The target is an ABM domain-containing protein from Streptomyces.

Target sequence: MPLPETNDAGRGSVMFVNRFTLSGSAEDFEAAFAGTAEFLCRRPGFRWHTLLVPAETGHRAAGTRPQYVNVAVWDDEASFRAALAHPNFPAHAAALRALSTSEPALYRHRQVRVAPDVPAPSGPGGWSV

Starting minibinder sequence: SLTKAEIAAAYAAAAEALIEKLVKEYKEKNGGKVSDDEISNYTAHLEWNFAALTYEELEKLLQ

A model of the two together, with the target as the first chain:
């Protein structure tokens, strides 16, 4: 039986998830990543990204190398691939490779939910979202 | 001798050829039954991880 085709017909935003295992210092990695992100965020079709660390670190043993996850959203796969094909990207990739290994994966959205009523922030002062 | 632009073009061509070769092998290894999404994901993996290779490294992998 053939698998059903996606409803997007290959359209729609893609999410690039990249897990990094550091071999260098976190400070050096974050600096190199900031340079890479600054370059990529100017490419056509970039939407947003976030670089993440585990929220809970207290119960894992010493000797575990630090891990970061980047989640980036692009307008479509073509925009993402064009960004990686840019002639200036290899220098950024090399800087990250000097400090880490990575396990990249590209995803499509299958389900998306947003809270139906997002209340105004109730805390003091400003917003952070 | 080669200009910087010609070296960059040769690098890009070698990287593209390597990725095409590995994607073809990936398809063959799986009996030709890989979805477009699986190919896209594998290609993205290769594009990210190979971007830092030197021209010499790319050429050795093409052999």
């Amino acid at each position: 039986m053939p698998l059903p085709e996606t409803n997007d017909a290959g359209r729609g935003s893609v999410m690039f998830v990249n897990r990094f295992t550091l071999s260098g210092s976190a400070e050096d990695f974050e600096a190199a990543f900031a340079g890479t992100a600054e370059f990529l965020c100017r490419r056509p079709g970039f939407r947003w990204h976030t670089l993440l660390v585990p929220a809970e670190t207290g119960h894992r043993a010493a000797g575990t190398r630090p891990q970061y996850v980047n989640v980036a959203v692009w307008d479509d796969e073509a925009s993402f691939r064009a960004a990686l094909a840019h002639p200036n990207f290899p220098a950024h990739a090399a800087a990250l490779r000097a400090l880490s290994t990575s396990e990249p994966a590209l995803y499509r959205h299958r389900q998306v939910r947003v809270a139906p009523d997002v209340p105004a922030p109730s805390g003091p002062g400003g917003w952070s979202v | 001798s080669l200009t910087k632009a010609e070296i960059a073009a040769a690098y890009a061509a070698a990287a593209e050829a390597l990725i095409e070769k590995l994607v073809k092998e990936y398809k063959e290894k799986n009996g030709g039954k890989v979805s477009d999404d699986e190919i896209s994901n594998y290609t993205a993996h290769l594009e990210w991880n190979f971007a830092a290779l030197t021209y010499e490294e790319l050429e050795k992998l093409l052999q």

All structures and effects here are computed rather than measured, and come from comparing predicted interfaces.

The first candidate puts Glu16Phe into helix 1 of the starting binder, our initial template, and is predicted to bind worse. Glu16 has no stable contact with the target, and the model cannot place the mutant reliably, so the contacts offer no explanation.

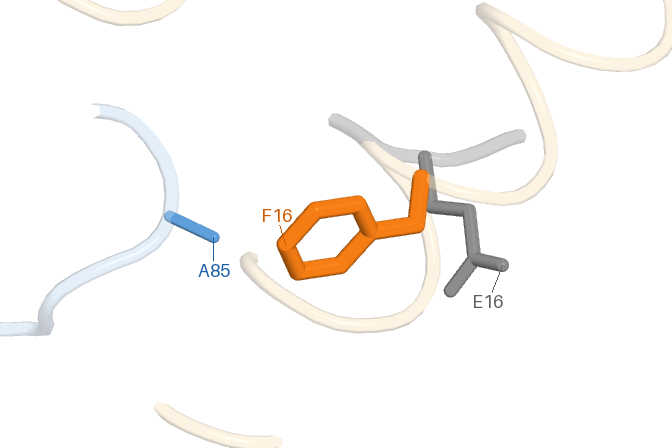
Glu16Phe, laid onto the template's pose near target Ala85, with the old side chain in gray, the new one in orange and the target in blue. Only one of the repeated predictions is pictured each time, with dashes for its possible hydrogen bonds; a bond that most other predictions lack is treated as absent in the text.

Ala52Gly, in the loop after helix 2, leaves predicted binding about unchanged. Alanine rests against target Ala93, Ala94 and Arg97 and makes a backbone hydrogen bond to Arg97, whereas glycine only grazes this patch. Binder Asn49 and Ala51 gain backbone hydrogen bonds to that arginine and Leu53 settles against it, which may compensate. The template keeps alanine.

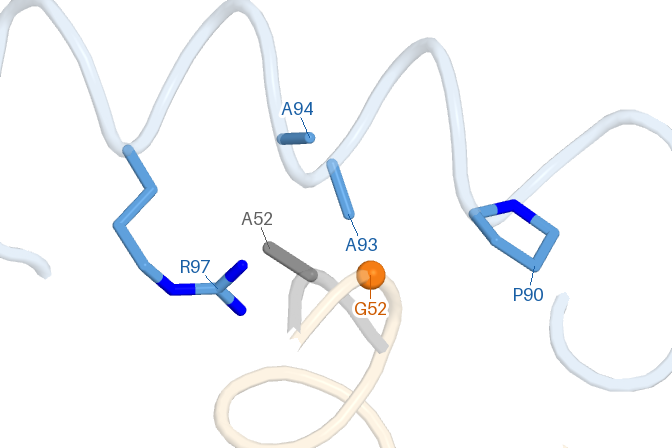
Ala52Gly beside target Pro90, Ala93, Ala94 and Arg97.

Glu47Ser, in helix 2, is predicted to weaken binding. The glutamate lies against target Arg81 and forms a salt bridge with it. Serine is shorter and uncharged, so losing that pairing is a plausible cause, although the mutant's placement is too uncertain to show it. The mutation is dropped.

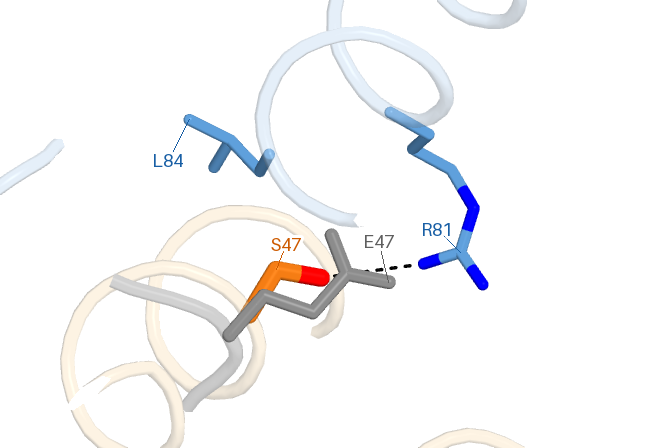
Glu47Ser with target Arg81 and Leu84.

With His45Gln, also in helix 2, predicted binding is improved. Both side chains lean on target Pro104, but binder Trp48 gains contact with target Asn18, while binder Asn49 loses its hydrogen bond to target Ser102. The more flexible glutamine may let the nearby tryptophan seat better. This candidate becomes the template.

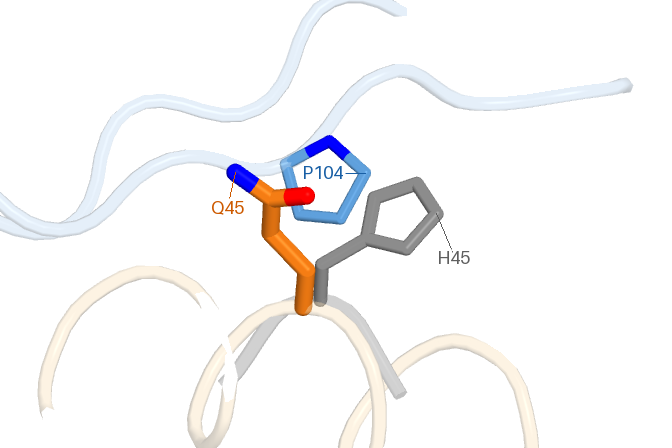
His45Gln next to target Pro104.

Tried on this new template, Glu16Phe greatly reduces predicted binding and is discarded. Again the glutamate has no lasting target partner and the mutant has no dependable binding position, leaving the cause unclear.

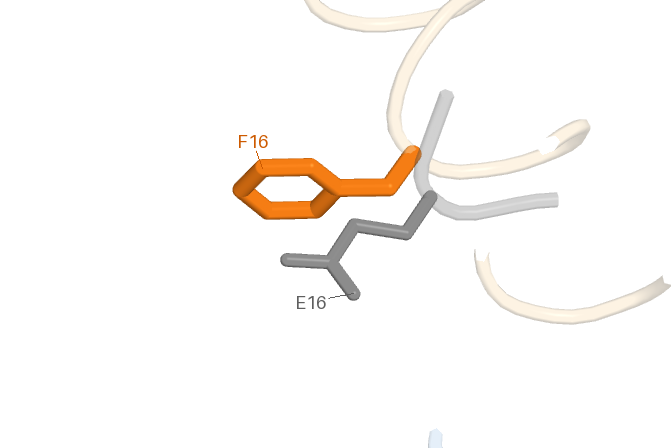
Glu16Phe, with no target residue close enough to be drawn.

Asp37Glu, in helix 2, makes the design less likely to bind, by the model. Aspartate forms a salt bridge with target Arg108, which glutamate merely brushes. The charge is the same, so the extra methylene probably puts the carboxylate out of position. Aspartate stays.

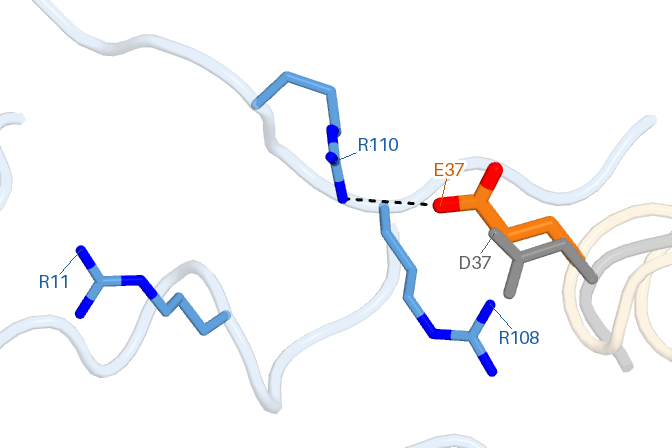
Asp37Glu with target Arg11, Arg108 and Arg110.

One helical turn along, Asn41Ser reduces predicted binding. Serine keeps the hydrogen bond to the backbone of target Leu106 and adds packing there, and binder Asn49 regains its bond to target Ser102. However, binder Trp48 loses contact with target Asn18, and binder Ala52 loses its backbone bond to target Arg97. These losses may outweigh the gains, and the template retains asparagine.

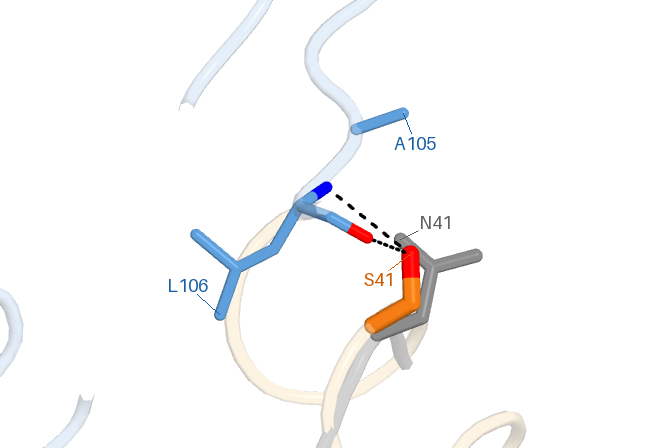
Asn41Ser alongside target Ala105 and Leu106.

Tyr11His + Ala51Gly is predicted to bind about as well as the template. In helix 1, histidine sits against target Pro90, which tyrosine only skims. In helix 2, glycine gives up alanine's packing against target Phe89, and the backbone bond from binder Ala52 to target Arg97 also goes. Gains and losses may cancel, but the two effects cannot be separated. Neither mutation is kept.

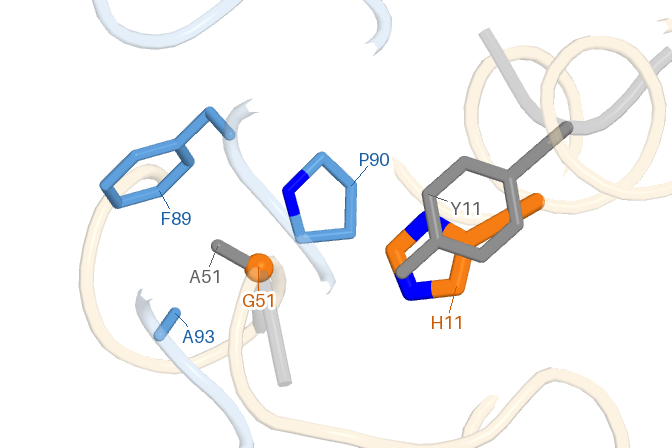
Tyr11His + Ala51Gly near target Phe89, Pro90 and Ala93.

Tyr11Gln is predicted to strengthen binding. Like tyrosine, the smaller, polar glutamine makes only glancing contact with target Pro90, and binder Ala52 loses its backbone bond to target Arg97. The contacts therefore do not account for the gain. Gln11 joins Gln45 in the template.

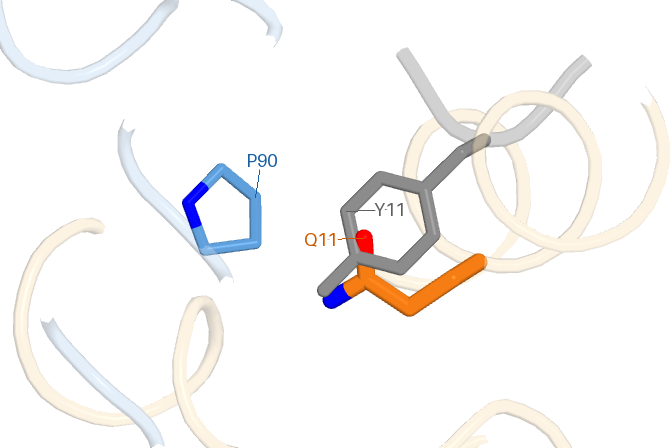
Tyr11Gln beside target Pro90.

The candidate carrying Ala15Arg + Glu47Asp is predicted to bind better. In helix 1, Ala15 has no regular partner, whereas arginine reaches lightly to target Leu84, Ala85 and Pro90. Asp47 preserves the salt bridge and packing with target Arg81 and adds contact with Leu84. The same target arginine now also forms a salt bridge with binder Glu16 and lies against binder Thr43, while binder Ala52 gains packing against target Ala94.

The shorter acid may let both helices gather around target Arg81, though neither mutation can be credited alone. Both enter the template.

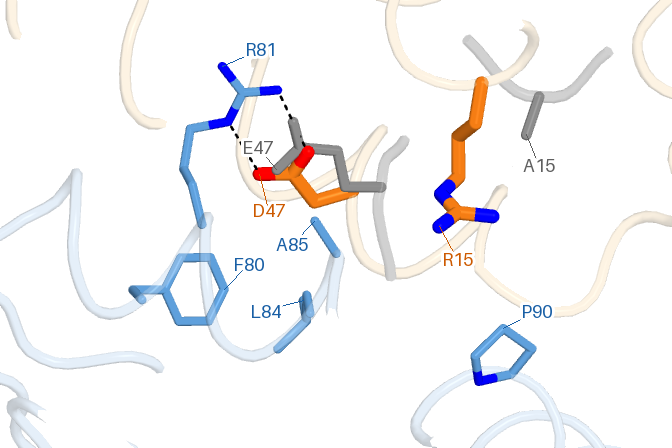
Ala15Arg + Glu47Asp with target Phe80, Arg81, Leu84, Ala85 and Pro90.

Predicted binding is reduced by Thr43Ile in helix 2. Either side chain rests against target Arg81, but with isoleucine, binder Trp48 loses contact with target Asn18. A small polar residue may suit these charged surroundings better than a larger hydrocarbon. Threonine is retained.

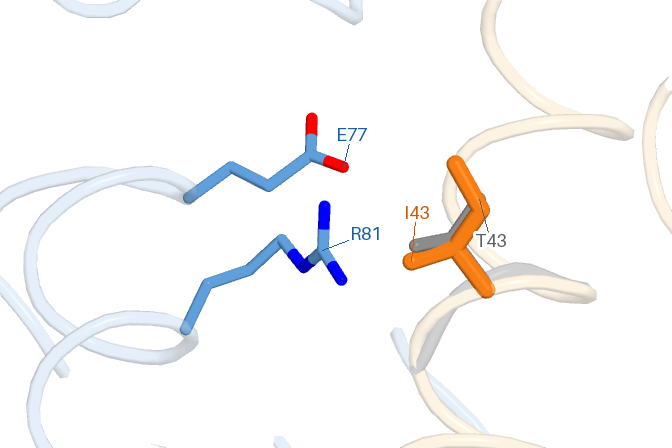
Thr43Ile near target Glu77 and Arg81.

Glu16Phe + Val34Leu is predicted to bind far worse. The new phenylalanine trades the salt bridge with target Arg81 for contact with target Ala85, and binder Arg15 gains a hydrogen bond to the backbone of target Leu84. Binder loop position 34 has no persistent target contact with either side chain. The lost charge pair probably contributes, but the loop mutation may too. Both are rejected.

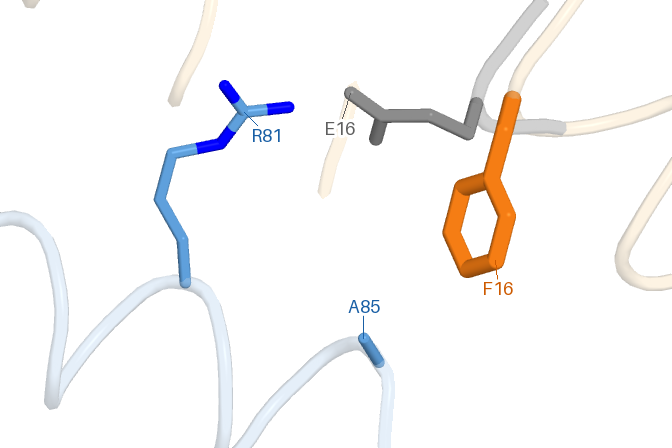
Glu16Phe with target Arg81 and Ala85.

Asn49Gln, in helix 2, is predicted to weaken binding sharply. Both residues make the same backbone hydrogen bond to target Arg97, and the only contact lost is between binder Asp47 and target Leu84. The longer amide might shift the helix, but the contacts do not explain so large an effect. Asparagine stays.

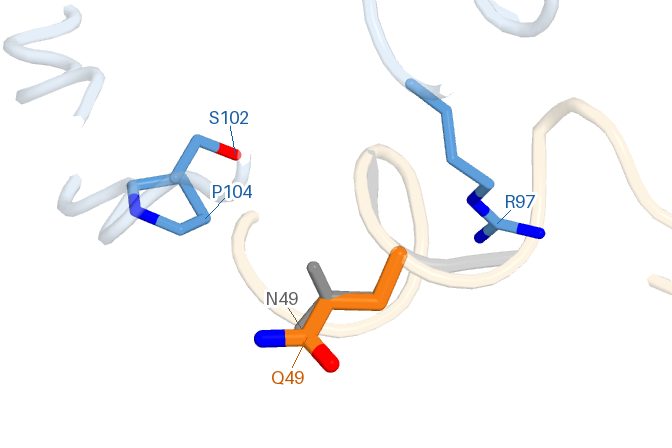
Asn49Gln with target Arg97, Ser102 and Pro104.

Ala52Gly is tried on the current template, and predicted binding is reduced. Glycine exchanges packing against target Ala93 and Ala94 for a backbone hydrogen bond to Arg97. Binder Gln45 gains a bond to the backbone of target Pro104, while binder Trp48 loses contact with target Asn18. When this mutation was neutral, three neighbours gained contacts with target Arg97. Those gains do not recur here, which may leave the missing methyl group uncompensated. The template keeps alanine.

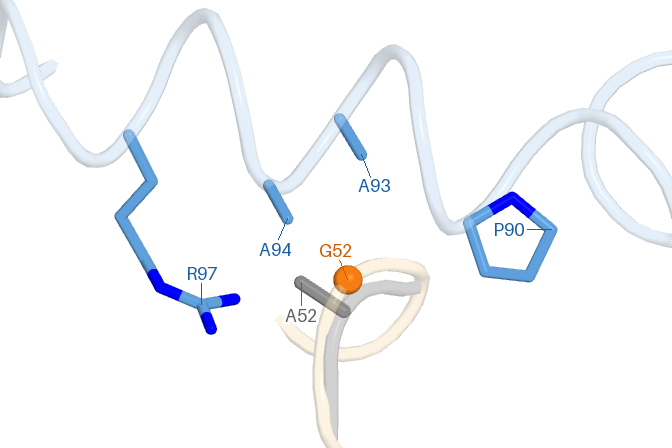
Ala52Gly near target Pro90, Ala93, Ala94 and Arg97.

Leu61Lys, in helix 3, makes little difference to predicted binding. Neither residue engages the target consistently, which probably explains why a charge can replace a hydrophobic side chain here. The mutation is not adopted.

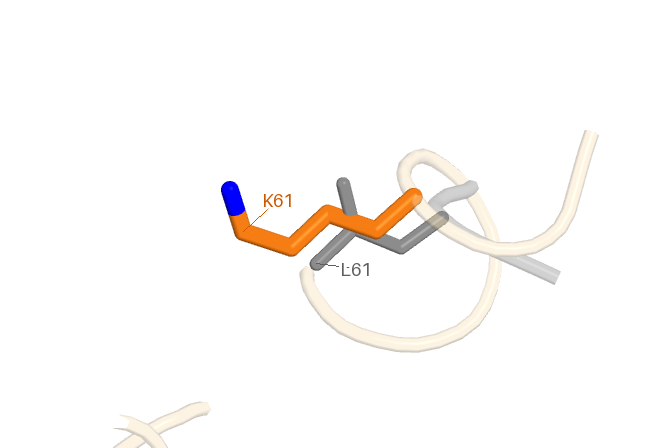
Leu61Lys, with no target residue near enough to show.

By the model, Glu16Phe + Asn30Gln, both in helix 1, is less likely to bind. Phenylalanine again replaces the salt bridge to target Arg81 with packing against Ala85, while neither amide at binder position 30 holds a target contact. The result fits a preference for glutamate at binder position 16, although this pair does not isolate it. Neither mutation is carried forward.

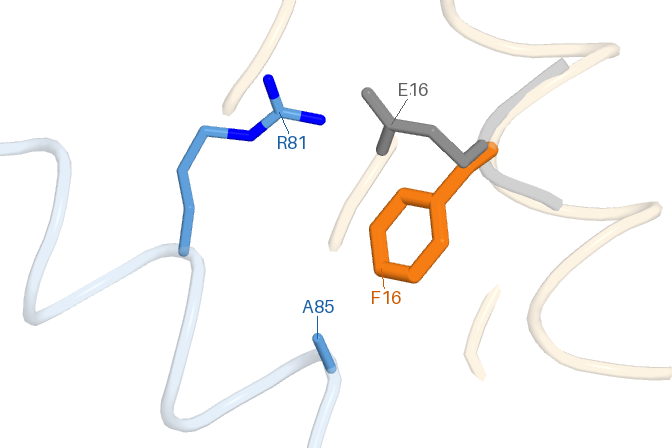
Glu16Phe beside target Arg81 and Ala85.

Trp48Ile, in helix 2, greatly reduces predicted binding. Tryptophan nestles among target Phe16, Asn18, Phe20, Leu84, Phe89, Leu96 and Pro104 and hydrogen-bonds to Ser102. Isoleucine reaches only target Phe16, Leu84 and Pro104, and its side chain has no hydrogen bond donor. It probably leaves much of this largely hydrophobic pocket empty, and tryptophan is kept.

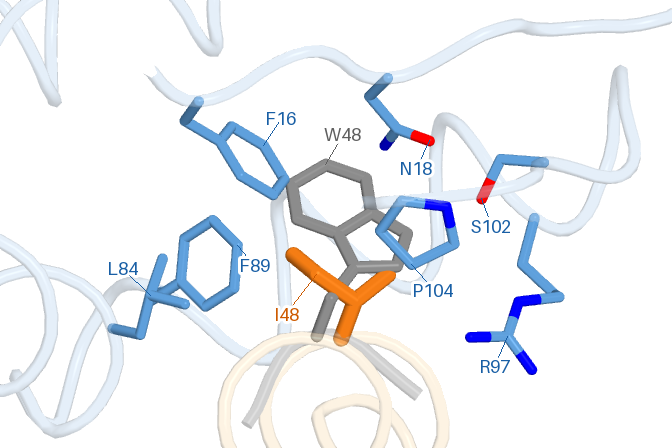
Trp48Ile among target Phe16, Asn18, Leu84, Phe89, Arg97, Ser102 and Pro104.

The best design overall carries Tyr11Gln + Ala15Arg + His45Gln + Glu47Asp. It is predicted to bind far better than the starting binder, and its interface is modelled with confidence.

Final sequence: SLTKAEIAAAQAAAREALIEKLVKEYKEKNGGKVSDDEISNYTAQLDWNFAALTYEELEKLLQ

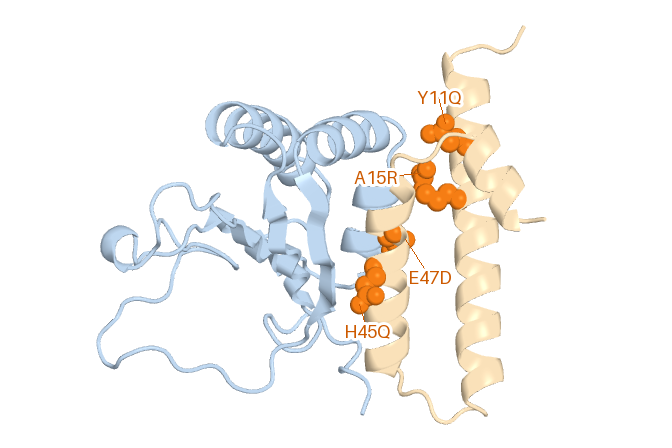
The whole final complex, with the target in pale blue, the binder in pale orange and the side chains that differ from the start as orange spheres.

Against this target, the predictions favor an interface carried by binder helix 2, with a large aromatic side chain, Trp48, filling the hydrophobic pocket and bonding to target Ser102. Small binder residues pack around it: Ala44 against target Phe80 and Leu106, Ala51 against target Phe89, and Ala52 against target Ala93 and Ala94.

They also favor acids facing the target's arginines. Binder Glu16 and Asp47 pair with target Arg81, with binder Thr43 alongside, and the short Asp37 pairs with target Arg108. Asp47 is supported as an improvement only together with binder Arg15. Polar binder residues complete the interface: Ser40 bonds to target Glu77, Asn41 to the backbone of target Leu106, and Asn49 through its own backbone to target Arg97. Glutamine is preferred over the starting residues at binder positions 11 and 45.

In the binder, the predictions argue against shrinking Trp48, removing the acid at 47, or placing phenylalanine at 16, serine at 41, isoleucine at 43 or, in the final setting, glycine at 52. Length appears to matter as well as chemistry, since a single extra methylene at position 37 or 49 reduces predicted binding.